# A helical minibinder for HPr from Ruminococcus

Target sequence: MFSVPVSIKDKKEMIDMFETLAHFPDTVMMLRNGDNTVDAHSLMGFFTIDEKMPIELLLESEPDDNLKQAISKFAFVNA

Starting binder sequence: SIERRIRELVEIVKEKAGEEYEDELDRAEEFTLEKLAQGDYETVRFAMELFLSFLRAIGLDNDEEIAELYDDVFNEL

Predicted complex (target, then binder):
């Protein structure tokens, strides 16, 4: 399990993240937000995210190059 | 009313998206209508914008009936 801290400061960036992650529907991803963990592809899950609290992207395995590139604007993925 | 139109929008999306999304769409509708009743229009706008991204993800963003109803709701906010 890989954990990637993400930098989301407002609702607009959260919408951008949802749409970005939607391009990877077969990749199992979760978001951890405090005590709340939700499926990163879940509409209802994103409704429950509080951007004022830390958000982490949880991956089953190391992201491939395409995923790394897509999320680089939200997170620093160690090269 | 905005409430009625939100209910109509969710209903037609449920018909076209299929059974697997029904429960999530019902919960999203309830959340959105609750915020609307509370006067939290910023949260309602957020919910509507996220809903559009969801529609794109499942391939329903170009459906003419959905698009018209979505625009009708969003422009009333």

The target is the Ruminococcus phosphotransferase system protein HPr (annotated as the PTS HPr component phosphorylation site). Its binding surface is largely hydrophobic. One helical stretch presents K11, M14, I15, F18, E19 and A22, and another runs from L43 to F47, just after the loop residue S42. The starting binder covers this surface with helices 2 and 3. All structures and binding effects described here are computed, and none has been measured.

Each round makes substitutions in the binder and compares the variant with the parent, the best design up to that point.

Round 1. For binding to the target, the combination of E24D, A28F and A57I is predicted to be detrimental. The parent's E24, on helix 2, hydrogen-bonds to target S42 and to the backbone of target L43 and M44. In this model the shorter D24 only grazes them. Binder F28 adds contact with target L43, and I57 settles against target F18 and A22, although binder F54 leaves target F18. The lost hydrogen bonds may outweigh the new packing.

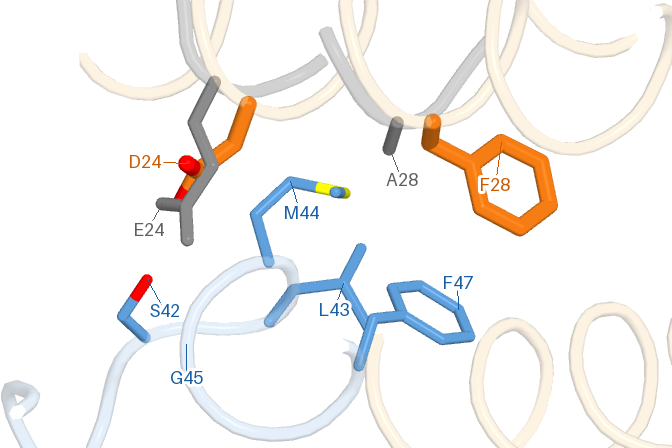
E24D and A28F beside target S42 to G45 and F47, with old side chains in gray, new ones in orange and target residues in blue. Dashes in these pictures mark polar contacts in a single prediction; a bond that most other predictions lack is treated as absent in the text.

Round 2. With E24D, F51P, F54Y and R56P, the variant's predicted grip on the target is far looser than before. The model finds no reliable bound arrangement. In the parent, F51 and F54 lie against target L43, and R56 forms a salt bridge with target E19. Proline lacks a backbone hydrogen-bond donor, so the two placed in helix 3 plausibly distort this contact helix.

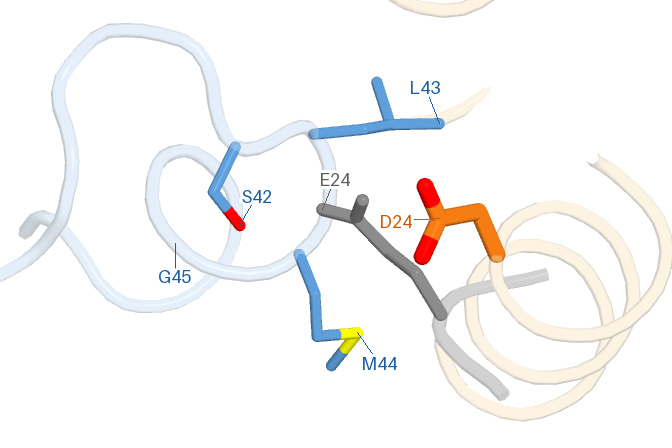
E24D with target S42, L43, M44 and G45.

Round 3. On a first look, F51L with S53A seems binding-neutral in the prediction. On helix 3, L51 retains only a faint touch on target L43. A53 stays against target F18 but gives up the serine's hydrogen bond to target E19. That bond appears dispensable, unless the two substitutions offset each other. The parent is unchanged.

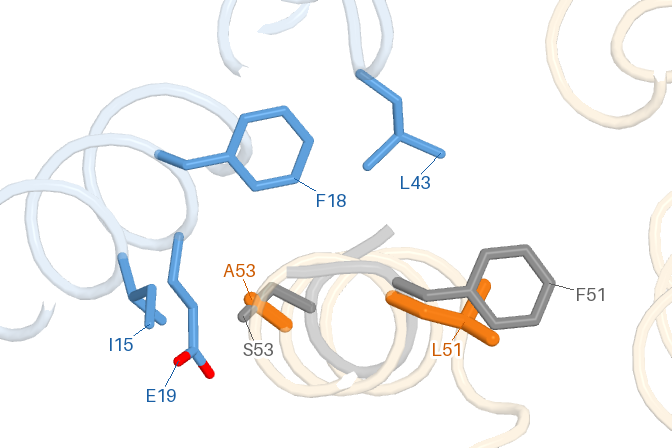
S53A and F51L with target I15, F18, E19 and L43.

Round 4. Here F46Y, S53A and E64P are examined. Predicted binding is enhanced by them. Binder Y46, on helix 3, covers target K11, M14 and I15 just as the phenylalanine did. A53 rests on target F18 and E19 without a hydrogen bond, and position 64, on helix 4, has no lasting target contact before or after. The contacts do not explain the gain. All three substitutions are carried forward.

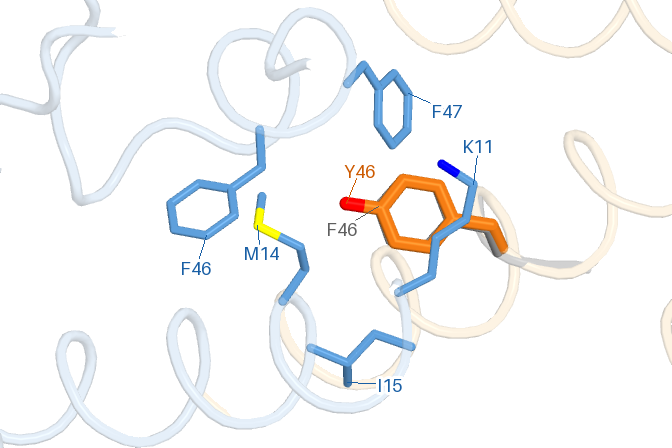
Binder F46Y with target K11, M14, I15, F46 and F47.

Round 5. The set E24D, Y46Q, A53Q and F54L is computed to be strongly detrimental to binding. No dependable complex emerges. The substitutions remove the rings that cover target I15 and F18 from binder positions 46 and 54, and put a long polar side chain at 53, also facing target F18. A poorer match to this hydrophobic surface is a reasonable inference, though no single change can be blamed.

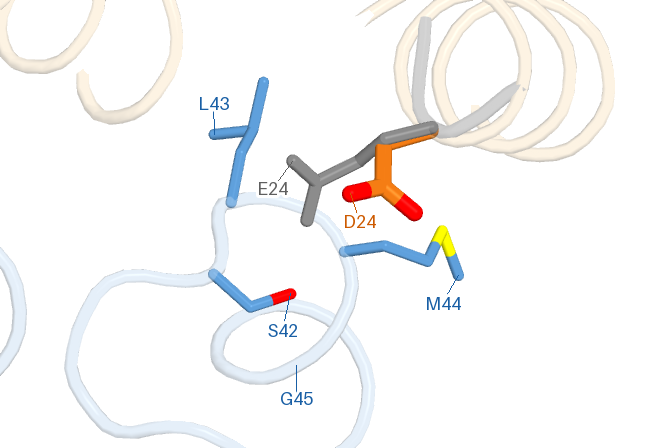
E24D with target S42, L43, M44 and G45, the variant laid onto the parent's pose.

Round 6. The E24Y, Y46F and A47I variant is predicted to hold the target far more loosely than the parent does. Its position on the target is uncertain. Y46F restores a residue that the starting binder accommodates, so the other changes are likelier causes. Y24 replaces the carboxylate that bonds to the target backbone, and binder I47 puts a branched side chain where alanine already reaches target F47.

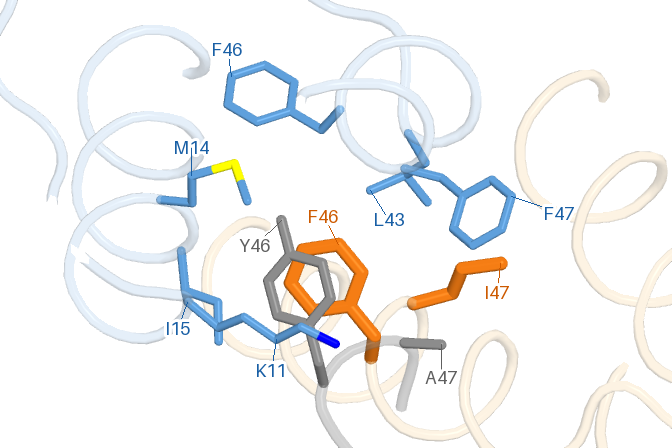
Binder Y46F and A47I with target K11, M14, I15, L43, F46 and F47.

Round 7. At first sight, A28F with A57I seems to help predicted binding. Binder A28 meets only target F47, whereas F28 spans target L43, M44 and F47. A57 hardly reaches target A22, whereas I57 lies against both it and target F18. Binder T43 and Y46 also gain contact with target F47. The larger side chains probably fill vacant hydrophobic space. The result also implicates E24D in the loss of round 1, although the parent differed. Both substitutions are carried forward.

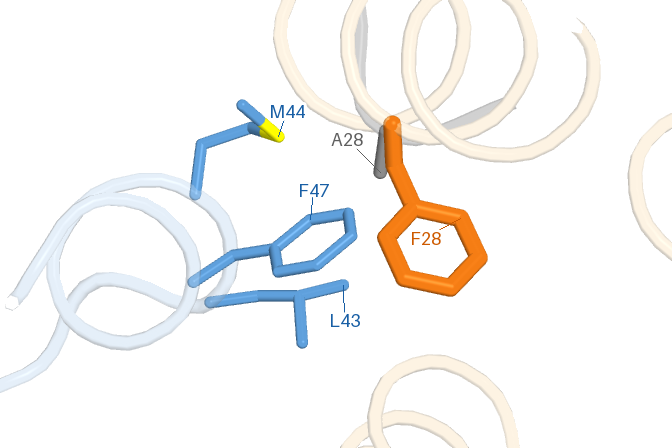
A28F with target L43, M44 and F47.

Round 8. This round examines R27S, L33V, Y46T and A47G. Predicted binding is diminished by them. Binder T46 keeps target K11 but loses the tyrosine's reach to target M14, I15 and F47. G47 almost loses target F47, and binder L50 parts from target L43. S27 still meets target M44, and position 33 stays off the interface. Thinner packing along helix 3 is the likely cost.

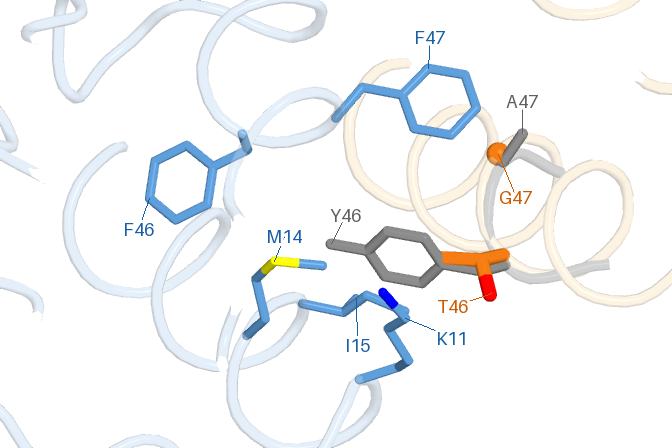
Binder Y46T and A47G with target K11, M14, I15, F46 and F47.

Round 9. For binding to the target, R27G, F28Y, R56K and I57M are together predicted to be detrimental. Binder Y28 and M57 keep their predecessors' partners, and K56 preserves the salt bridge to target E19. The visible loss is at 27, where glycine scarcely touches target M44. Glycine also tends to destabilize helices, so it is a reasonable, though unconfirmed, suspect.

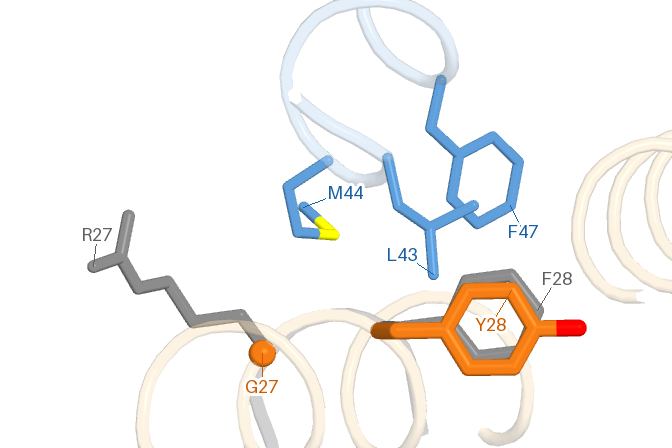
F28Y and R27G with target L43, M44 and F47.

Round 10. With F31W, Y46A and A53N, the modelled grip on the target is much looser than before. The variant has no well-defined placement. Alanine at binder position 46 cannot span target K11, M14, I15 and F47 as tyrosine does. W31 may crowd target M44 and F47, and N53 brings a polar amide up to target F18. Any of these could contribute.

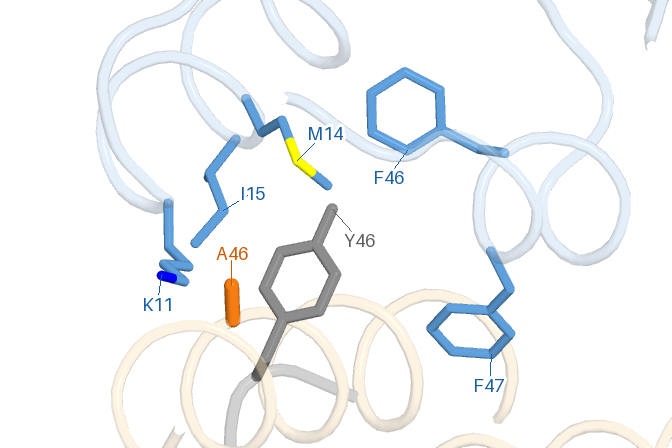
Y46A with target K11, M14, I15, F46 and F47.

Round 11. Taken alone, A53E seems to hurt predicted binding. E53 adds target I15 to the alanine's contacts, and binder Y46 gains a hydrogen bond to the backbone of target F46. However, the salt bridge from binder R56 to target E19 disappears. The new carboxylate probably repels that glutamate and is poorly solvated against target F18, so extra contact brings no net benefit.

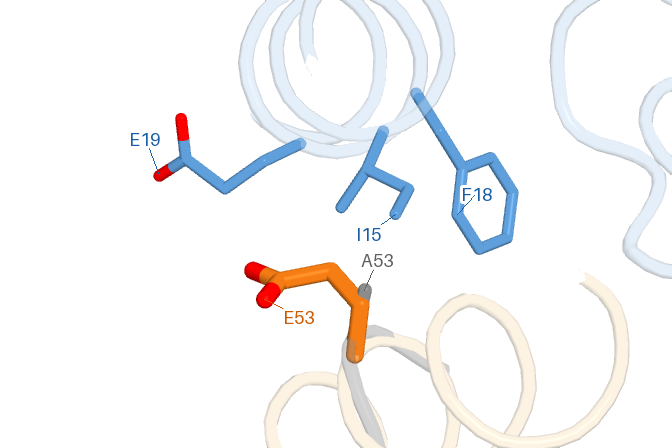
A53E with target I15, F18 and E19.

Round 12. Here E24D, E49R, L50A and R56K are examined. Predicted binding is greatly diminished, and no credible complex is found. The parent's L50 sits at the center of the interface, among target I15, F18, L43, F46 and F47, and alanine would be expected to leave a cavity there. The charge reversal at binder position 49, beside target I15, may also matter.

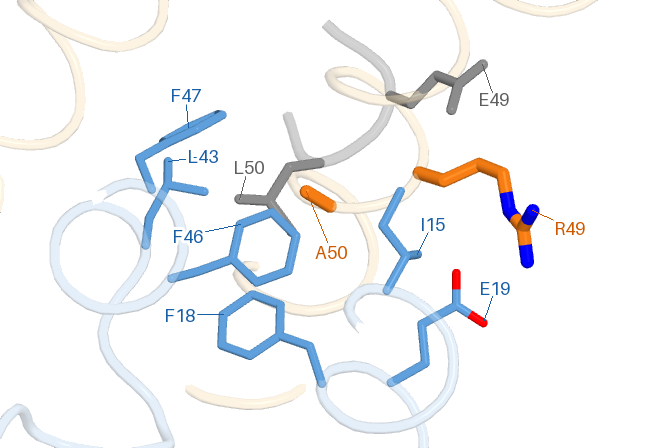
L50A and E49R with target I15, F18, E19, L43, F46 and F47.

Round 13. The pairing of L50F and F54L is computed to be detrimental to binding. Binder F50 keeps the leucine's partners and adds target M14, but L54 no longer reaches target F18. On helix 2, F28 loses target L43 and M44, and E24 loses its packing against target M44. A bulkier central residue may push that helix away from the surface.

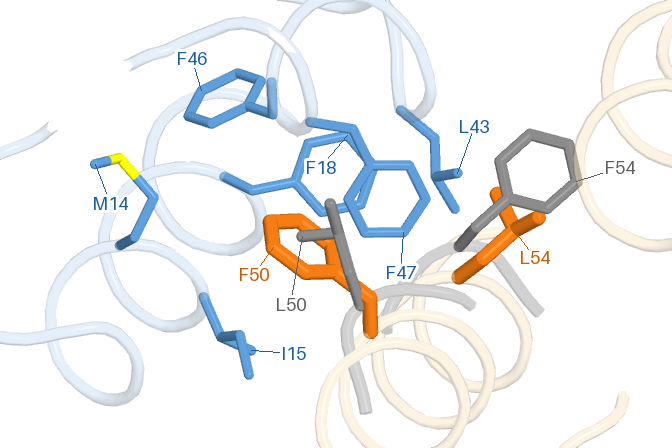
L50F and F54L with target M14, I15, F18, L43, F46 and F47.

Round 14. The E24F, R27K, L50M and F51Y variant has a far looser predicted grip than the parent. The model cannot place it with confidence. The F24 side chain cannot accept hydrogen bonds from target S42 or the adjoining backbone, and M50 puts a more flexible chain in the central pocket. Their effects cannot be separated from the milder changes at 27 and 51.

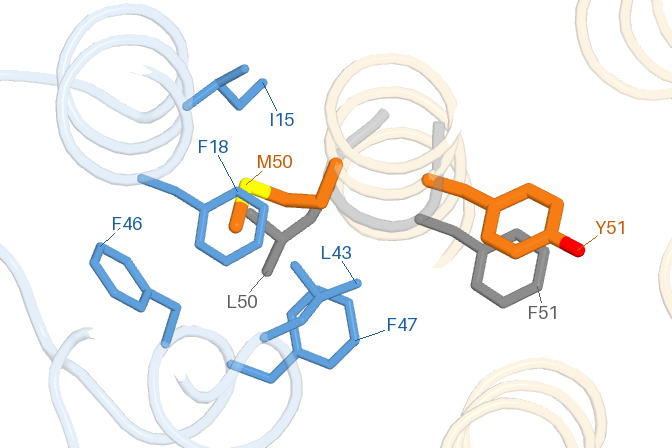
L50M and F51Y with target I15, F18, L43, F46 and F47.

Round 15. On a first look, R27I, Y46M and L50Y seem to hurt predicted binding severely. Binder Y50 gains target M14 but loses target F18 and L43, suggesting that its hydroxyl-bearing ring fits the pocket poorly. M46 gives up target M14 and I15, while binder E49 and F54 part from target I15 and F18, respectively. I27 still meets target M44, so the trouble appears to center on helix 3.

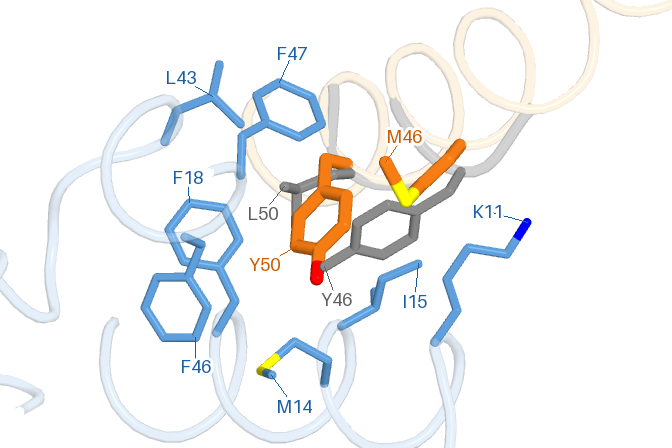
L50Y and Y46M with target K11, M14, I15, F18, L43, F46 and F47.

Round 16. This round examines Y46L and E49D. Predicted binding is greatly diminished by them. Binder L46, like the methionine before it, keeps target K11 and F47 but misses target M14 and I15. The shorter D49 only brushes target I15, and binder A53 loses target F18. The pattern suggests that position 46 needs the breadth of an aromatic ring as well as hydrophobicity.

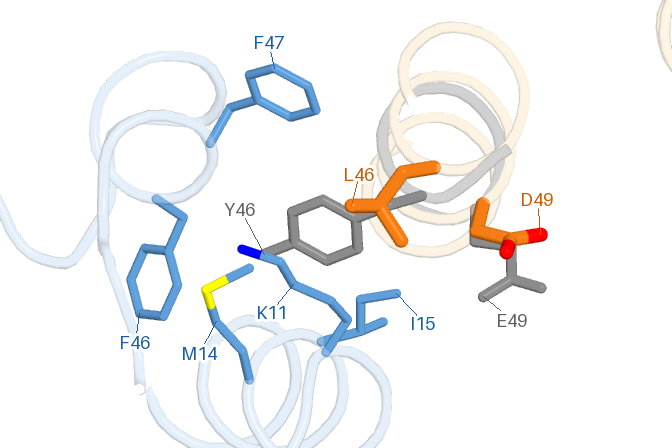
Y46L and E49D with target K11, M14, I15, F46 and F47.

Round 17. For binding to the target, E24D, F31Y, N62R and F74Y are together predicted to be beneficial. In contrast to round 1, binder D24 keeps the hydrogen bonds to target S42 and the backbone of target L43 and M44, so the fit of aspartate seems to depend on its surroundings. Y31 meets target M44 and F47 as before. Loop position 62 and helix 4 position 74 stay off the interface. Binder F28 loses target M44 and E49 loses target I15, leaving the gain unexplained by contacts. All four substitutions are carried forward.

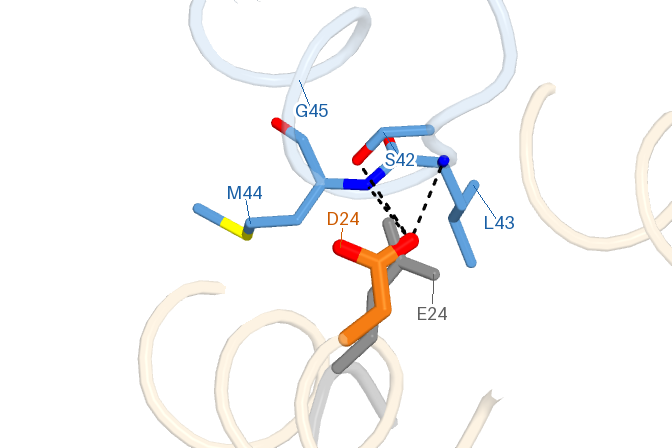
E24D with target S42, L43, M44 and G45.

Round 18. The Y31A variant's predicted grip on the target is tighter than before. Alanine on helix 2 still contacts target M44 and F47, so the ring is unnecessary for reaching them. Removing it may let the surfaces settle together more easily, but the contacts do not establish this. The substitution is kept.

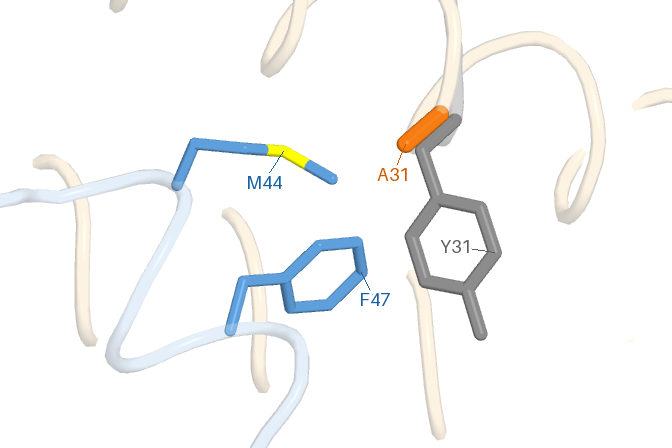
Y31A with target M44 and F47.

The round 18 variant is the best design overall. It is predicted to bind far better than the starting binder, with a confidently modelled interface. Its net substitutions are E24D, A28F, F31A, F46Y, S53A, A57I, N62R, E64P and F74Y.

Final binder sequence: SIERRIRELVEIVKEKAGEEYEDDLDRFEEATLEKLAQGDYETVRYAMELFLAFLRIIGLDRDPEIAELYDDVYNEL

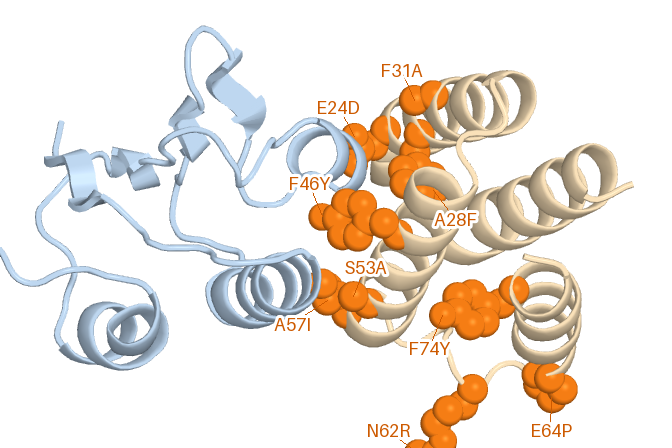
The final complex, with the target in pale blue, the binder in pale orange and side chains that differ from the start as orange spheres.

For this target, the predictions favor a closely fitted hydrophobic core with polar anchors on either side. On binder helix 3, they favor leucine at 50 in the central pocket, an aromatic ring at 46 over target K11, I15 and F47, phenylalanine at 54 against target F18 and L43, and isoleucine at 57 reaching target A22. On helix 2, they favor phenylalanine at 28 against target L43 and F47. Alanine suits the close approaches at binder positions 31, 47 and 53. The anchors are a carboxylate at 24, placed to bond with target S42 and the neighboring backbone, and a positive side chain at 56 paired with target E19.

The predictions disfavor a negative charge at binder position 53. Less certainly, because these changes come only in combinations, they also disfavor nonaromatic residues at 46, replacement of L50 or F54, aromatic residues at 24, and proline or glycine at the contact positions of the helices.